Side-chain replacements in a nanobody against a Jeotgalicoccus tetrahydropterin synthase

The chosen site on 6-carboxy-5,6,7,8-tetrahydropterin synthase from Jeotgalicoccus posed a problem of mixed chemistry. Its strands interspersed hydrophobic residues with histidines and serines, and charges of both signs lay nearby. A binder had to cover nonpolar surface while compensating any polar groups that it shielded from water.

Target sequence: MNINDVKPPAEFKYFEEQVTIHKHFSFICDNRIFFSNTAFKDLKNHHYSFSIEISSPVNALGLATDFHLIDKIYDEEIGIKLDNCLLNETLPEMNTTAENISYWLFEELSARLPENDVLLKVTLYENPRQGVTITKQMTLHKFT

Starting nanobody (VHH, 112 residues): EVQLVESGGGLVQAGGSLRLSCVASGISISNDIVAWYRQPPGNERDWVATIQSSGARYADSVKGRFTVSRDNAKNTLYLQMNSLEPEDTATYYCWDMNNGIWGQGTLVTVSS

A model of the two together, with the target as the first chain:
Amino acid sequence: MNINDVKPPAEFKYFEEQVTIHKHFSFICDNRIFFSNTAFKDLKNHHYSFSIEISSPVNALGLATDFHLIDKIYDEEIGIKLDNCLLNETLPEMNTTAENISYWLFEELSARLPENDVLLKVTLYENPRQGVTITKQMTLHKFT
Amino acid sequence: EVQLVESGGGLVQAGGSLRLSCVASGISISNDIVAWYRQPPGNERDWVATIQSSGARYADSVKGRFTVSRDNAKNTLYLQMNSLEPEDTATYYCWDMNNGIWGQGTLVTVSS
């Protein structure tokens, strides 16, 4: 059988649960980070990278959320505030630390994913040896 | 066995050229975010260049002089370094973000 002879299966369904999908991104930016009112460091043309994990339902065709949709959300709504930007200008008024950027990424991505997707994790690397992880569980610090 | 192995470093005079290679084994890097970093003597590792599906990006200090590329058939990342300056002296490392692994590094020394 040649691959060109392959026809649709009689039944598409095989697995009907959730999968965890993974995506990786990088961006380049300028960033001033403060250690006190008088101490700071400047990162110029600095390379950040981050990864995400999303719980996504598998549909009737055997497909979870399209990776290209996730790329589009990043490119059009999130990356425009990060890539080739001064983070102090484009992000909320905060100290633009890896910790705060990671939380901001978590909140912004969570708000924009498809209804049935759940963002589980963001890991931001300030450099490849140092990173910060925010999980969904960490953002659910609700106390009653 | 999963590893990245850099090669192509050496001693070169200012204005010269070198081509670094990073061969991956045990993994495929063809769809990964992969990068070159360098560590000047006595300093931290600095970002040099990244290649991913959307293209290549460069640190300002190397733009126009360095070119990152990859050969998917050879599972190899390259760094073409032209117009080398003494400030380019460093150990050069390749990094694969998707797998979180580094190579061992290759030393580049640029003499004046």

All structures and binding effects described here were computed, and none was tested experimentally. Residues are numbered sequentially along each chain, without an antibody numbering scheme.

In the starting model, the nanobody's Ile33, Met97 and Asn98 gathered around target His24, while its Trp47 and Thr50 met target His47. Binder Tyr37, Trp95 and Trp102 lay against target Pro128, and CDR2 supplied several polar contacts. This design was the first lead, and each candidate was made from and compared with the current lead.

(1) The M97Y candidate was predicted to bind more weakly than the current lead. Met97, in CDR3, had rested against target His24, Ser49, Phe50 and Ser51. A rigid aromatic ring may fit that surface less readily than flexible methionine, although the candidate could not be placed reliably enough to confirm this.

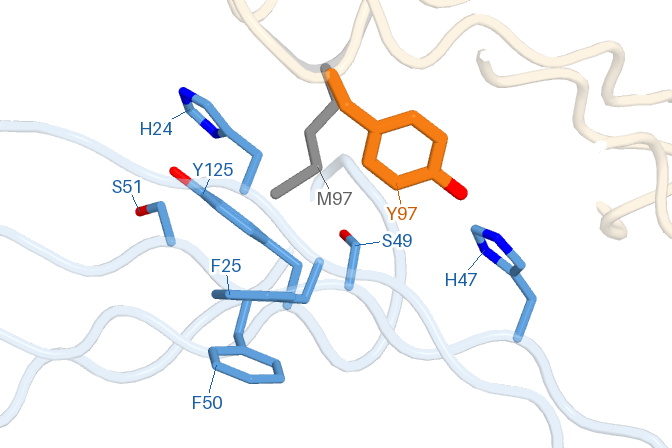
M97Y is laid onto the earlier design's pose near target His24, Ser49, Phe50 and Ser51, with the old side chain gray, the new one orange and target residues blue. Throughout, dashed lines are the polar contacts of just the one model drawn; only those that persist from model to model count as bonds in the text.

(2) For R57T, A59M and W95R together, predicted binding was lower. In CDR2, Arg57 had touched target Ile28, formed a salt bridge with Asp83 and hydrogen-bonded to Asn84, while Ala59 had only grazed Asn45. Binder Trp95 had covered target Pro128. The replacements removed both a salt-bridging group and an aromatic face, but no dependable pose emerged and their effects could not be separated.

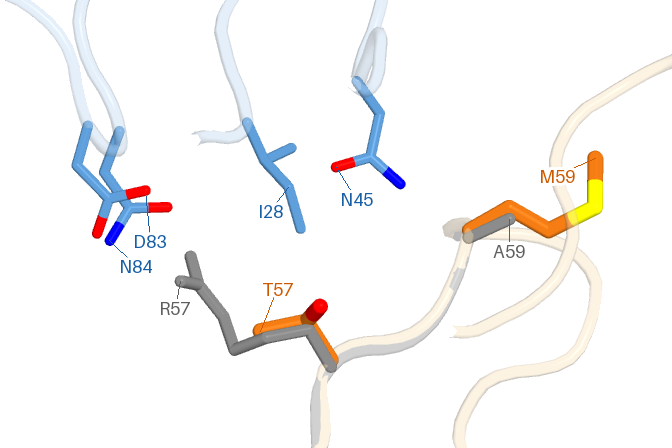
R57T and A59M are overlaid on the earlier pose beside target Ile28, Asn45, Asp83 and Asn84.

(3) The modelled interaction between the target and the W95Y variant suffered. Proline rings pack well on aromatic faces, and the smaller ring of tyrosine in CDR3 may have covered target Pro128 less fully than tryptophan. The new contacts were uncertain.

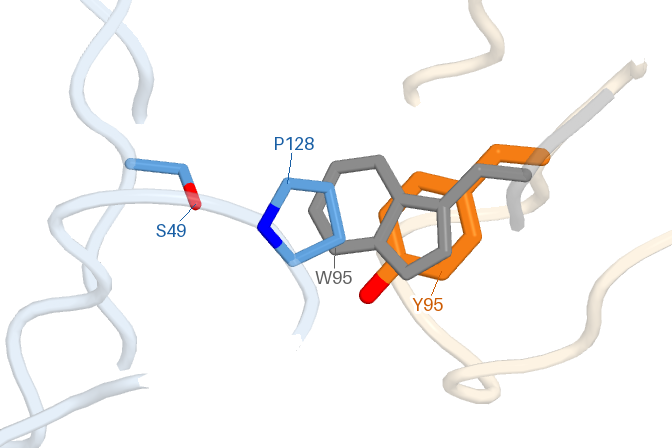
W95Y is shown with target Ser49 and Pro128.

(4) When introduced together, R57K and N98S impaired predicted binding. Lysine kept the charge that had paired with target Asp83 but offered fewer hydrogen-bond donors, and serine shortened the CDR3 side chain that had touched target His24. With no trustworthy pose, neither replacement could be singled out.

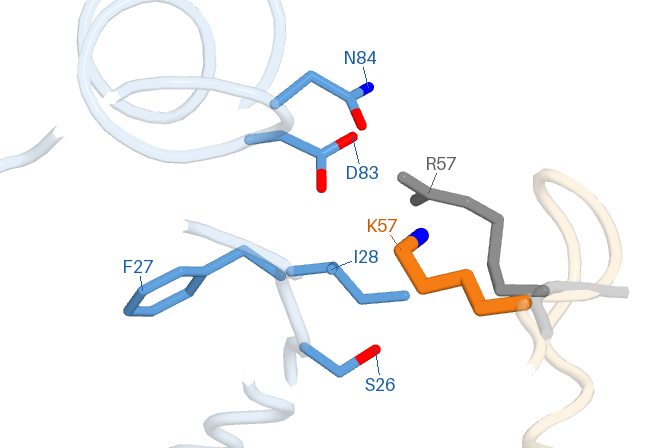
R57K is shown near target Phe27, Ile28, Asp83 and Asn84.

(5) The N98K candidate was expected to bind less strongly than the current lead. A long, charged side chain replaced the compact amide beside target His24. It may have been harder to accommodate there, but the binder's position was unresolved.

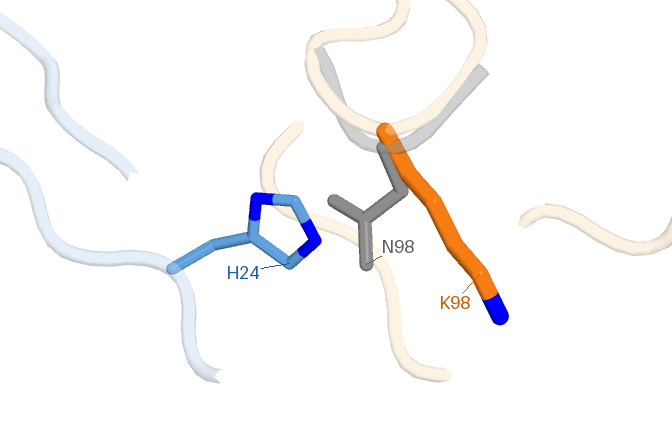
N98K is shown beside target His24.

(6) For R57G with Y58S, computed binding fell. Glycine removed the side chain that had reached target Ile28, Asp83 and Asn84. Binder Tyr58 had bonded to target Asn45 through the backbone, so serine could in principle have kept that bond. The pair may have loosened CDR2, though no credible pose was available to check.

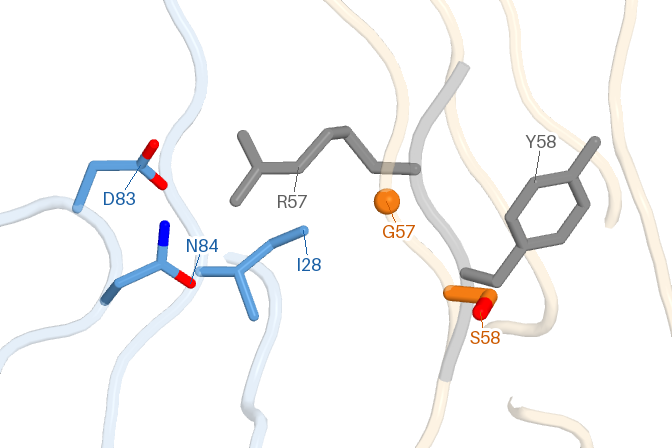
R57G and Y58S are shown with target Ile28, Asp83 and Asn84.

(7) The predicted interaction of the N98L variant with the target was poorer, and its placement was uncertain. Leucine resembles asparagine in shape but lacks its polar groups. Together with the lysine result, this suggested that a compact polar residue suited the position next to target His24.

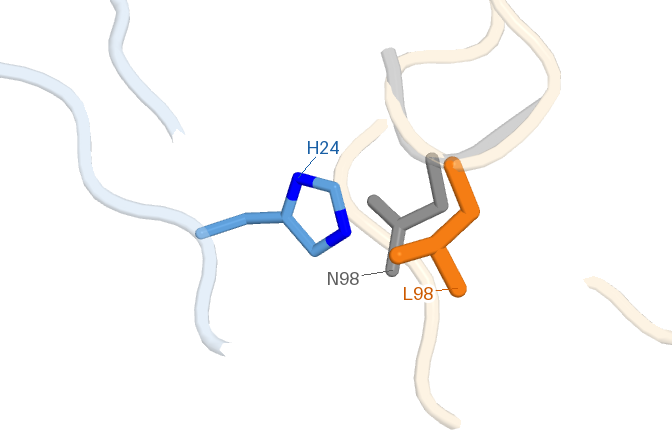
N98L is superimposed on the earlier pose beside target His24.

(8) Introducing I33S weakened modelled binding. Ile33, in CDR1, had packed against target His24 and Phe25. Small, polar serine probably gave up that nonpolar coverage, although the candidate had no well-defined binding mode.

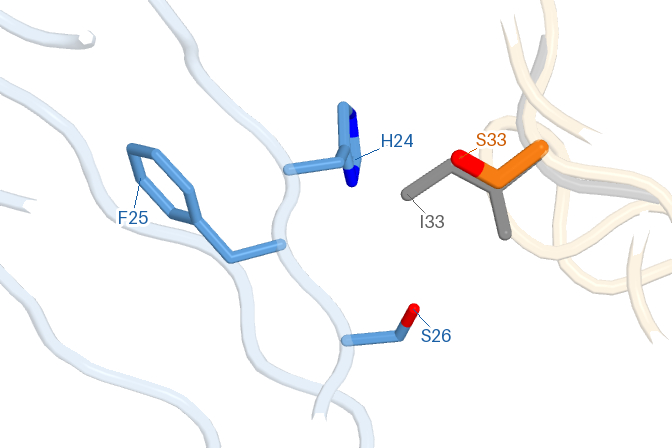
I33S is laid onto the earlier pose near target His24, Phe25 and Ser26.

(9) The candidate carrying T50S, R57L and A59G was predicted to bind more weakly than the current lead. Binder Thr50 had both packed against and hydrogen-bonded to target His47, and serine kept its hydroxyl but lost its methyl. Leucine could not pair with target Asp83, and glycine added flexibility to CDR2. The pose was too doubtful to apportion the loss.

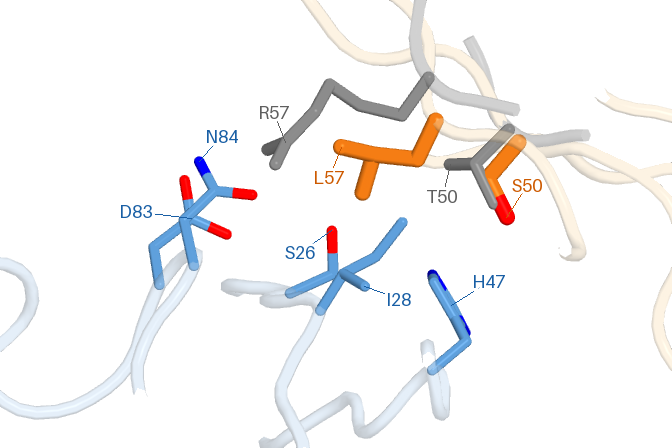
R57L and T50S are shown with target Ile28, His47, Asp83 and Asn84.

(10) For Q52D with S54R, predicted binding was much higher. In CDR2, Asp52 kept the hydrogen bond that glutamine had made to target Ser26. Ser54 had made no consistent contact, whereas Arg54 formed salt bridges with Asp71 and Asp75 on a target helix. These carboxylates lay about one turn apart, well placed to share a guanidinium group. The new pairing was the likelier source of the gain, though neither replacement was tested alone. Binder Arg57 lost its hydrogen bond to target Asn84. Both replacements were carried forward in the new lead.

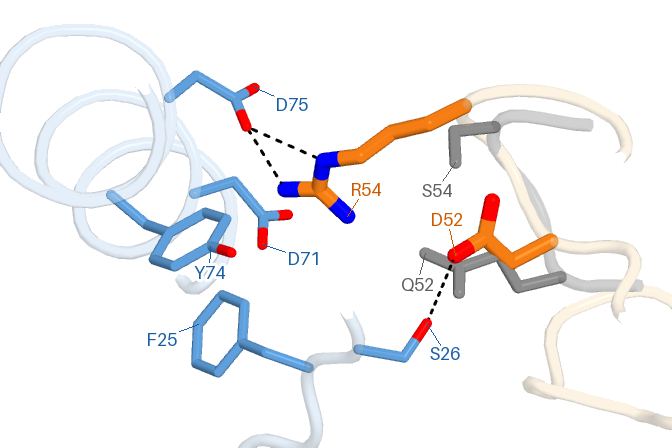
S54R and Q52D are shown with target Ser26, Asp71, Tyr74 and Asp75.

(11) The modelled interaction between the target and the R57K variant benefited. Arginine had touched target Ile28 and paired with Asp83; lysine lacked that salt bridge in this model but lay against both Phe27 and Ile28. Binder Arg54 also gained contact with target Phe25, so closer packing may have explained the improvement. The same replacement had fared worse in candidate 4, implying that N98S or the earlier CDR2 sequence mattered there. This candidate became the current lead.

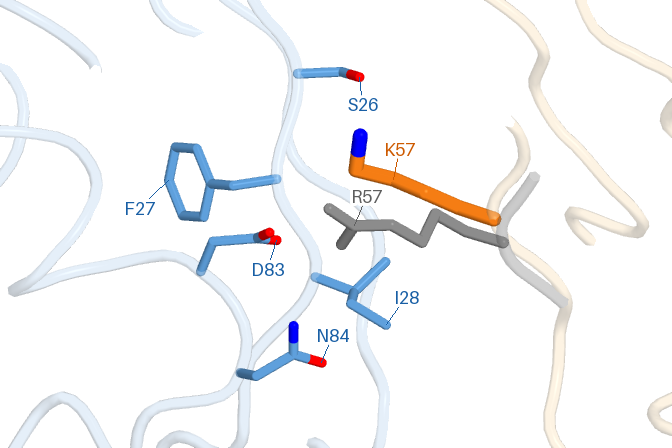
R57K is shown among target Ser26, Phe27, Ile28 and Asp83.

(12) When introduced together, I33L, K57R and N98K greatly impaired predicted binding. Leu33 touched target His24, Phe25 and Ser26, as isoleucine had in the current lead. Arg57 recovered the salt bridge to target Asp83 but gave up Phe27, and Lys98 made only marginal contact with His24. The backbone hydrogen bond between binder Tyr58 and target Asn45 also disappeared. Arginine at 57 and lysine at 98 had each been the poorer option in single comparisons, so both plausibly contributed.

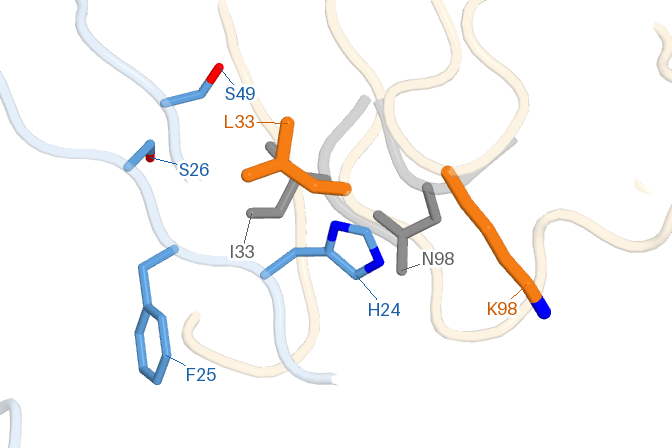
I33L and N98K are shown with target His24, Phe25, Ser26 and Ser49.

(13) The candidate with I33L, T50N and R54G was expected to bind far more weakly than the current lead. Glycine eliminated the side chain that had bridged target Asp71 and Asp75 and lain against Phe25 and Tyr74. Asparagine altered the binder's partner for target His47, while the change at 33 was conservative. Loss of the arginine was a plausible cause, but no reliable pose was obtained.

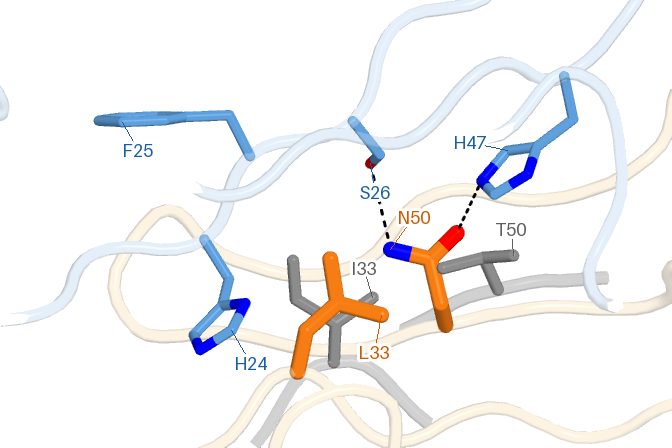
I33L and T50N are shown with target His24, Phe25, Ser26 and His47.

(14) For I33L, V34L and R54S, computed binding was much lower. Leu33 preserved the contacts of isoleucine, and CDR1 position 34 had no persistent target contact as either valine or leucine. Ser54 lost the arginine's salt bridges and aromatic packing, and binder Tyr58 lost its backbone bond to target Asn45. The pattern pointed to position 54, where serine was presumably too short to reach the helix.

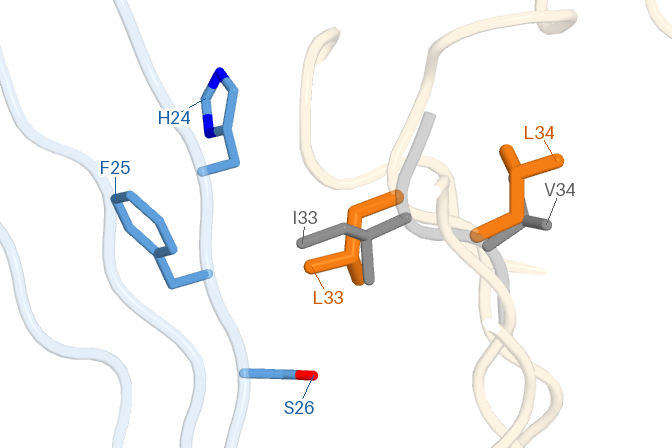
I33L and V34L are shown near target His24, Phe25 and Ser26.

(15) The predicted interaction of the I33Q, T50L and K57V variant with the target suffered severely, and the nanobody adopted a different pose. Gln33 left target His24, Phe25 and Ser26 and only brushed Asn127 and Arg129. Leu50, which could not donate a side-chain hydrogen bond, moved from target His47 to Pro128 and Arg129. Val57 left target Phe27 and Ile28 for Arg129. Changing all three strand contacts at once apparently dislodged the binder.

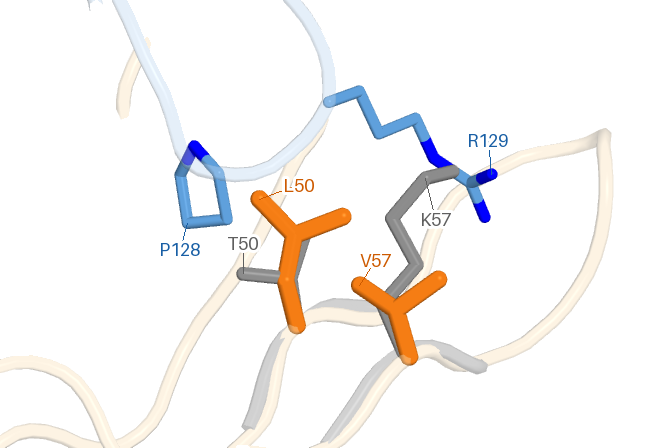
K57V and T50L are shown near target Pro128 and Arg129, with the old binder laid onto the new pose.

(16) When introduced together, I33L, V34L and G100K improved predicted binding. Leu33 again lay against target His24, Phe25 and Ser26, and Leu34 stayed clear of the target. In CDR3, Lys100 just reached target Tyr125, whereas glycine had made no regular contact. These small differences did not explain the gain. Candidate 14 had shared both leucines, which strengthened the inference that its decline came from losing Arg54. All three replacements were retained.

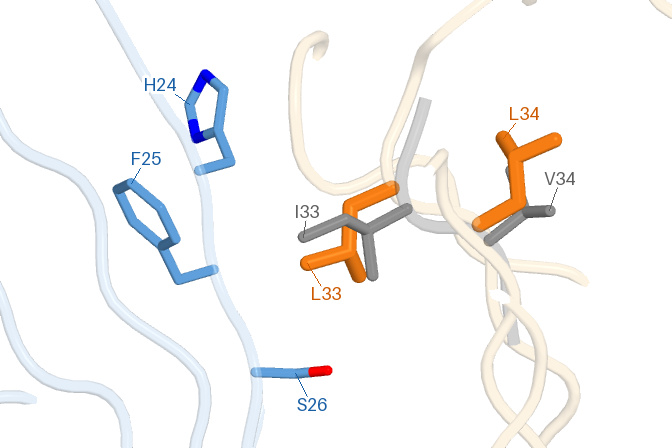
I33L and V34L are shown beside target His24, Phe25 and Ser26.

Candidate 16 was the best design overall, carrying I33L, V34L, Q52D, S54R, R57K and G100K. It was predicted to bind far better than the starting nanobody, and its interface was modelled with confidence. In that model, binder Lys57 paired with target Asp83 while keeping its packing, and the bond from Asp52 to target Ser26 was no longer evident.

Final sequence: EVQLVESGGGLVQAGGSLRLSCVASGISISNDLLAWYRQPPGNERDWVATIDSRGAKYADSVKGRFTVSRDNAKNTLYLQMNSLEPEDTATYYCWDMNNKIWGQGTLVTVSS

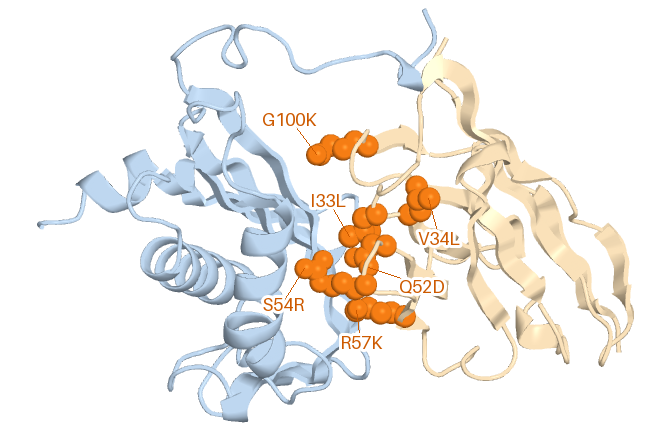
The whole final complex is shown with the target pale blue, the binder pale orange and side chains that differ from the start as orange spheres.

The predictions favored a binder that covered the target's strands and also reached its acidic helix. The strongest indication was for arginine at binder position 54, pairing with target Asp71 and Asp75 and lying against Phe25 and Tyr74. With that in place, lysine was preferred at 57, along target Phe27 and Ile28. The strand surface was best served by isoleucine or leucine at 33, flexible methionine at 97 and compact, polar asparagine at 98, with tryptophan at 95 against target Pro128. The best design also kept binder Trp47 and Thr50 at target His47, Tyr37 and Trp102 at Pro128, and hydrogen bonds from Tyr58 and Asp60 to target Asn45, though none was tested alone.

The predictions disfavored serine at binder position 33, tyrosine at 95 or 97, and lysine or leucine at 98. They also argued against combinations that shortened residue 54 or replaced Thr50.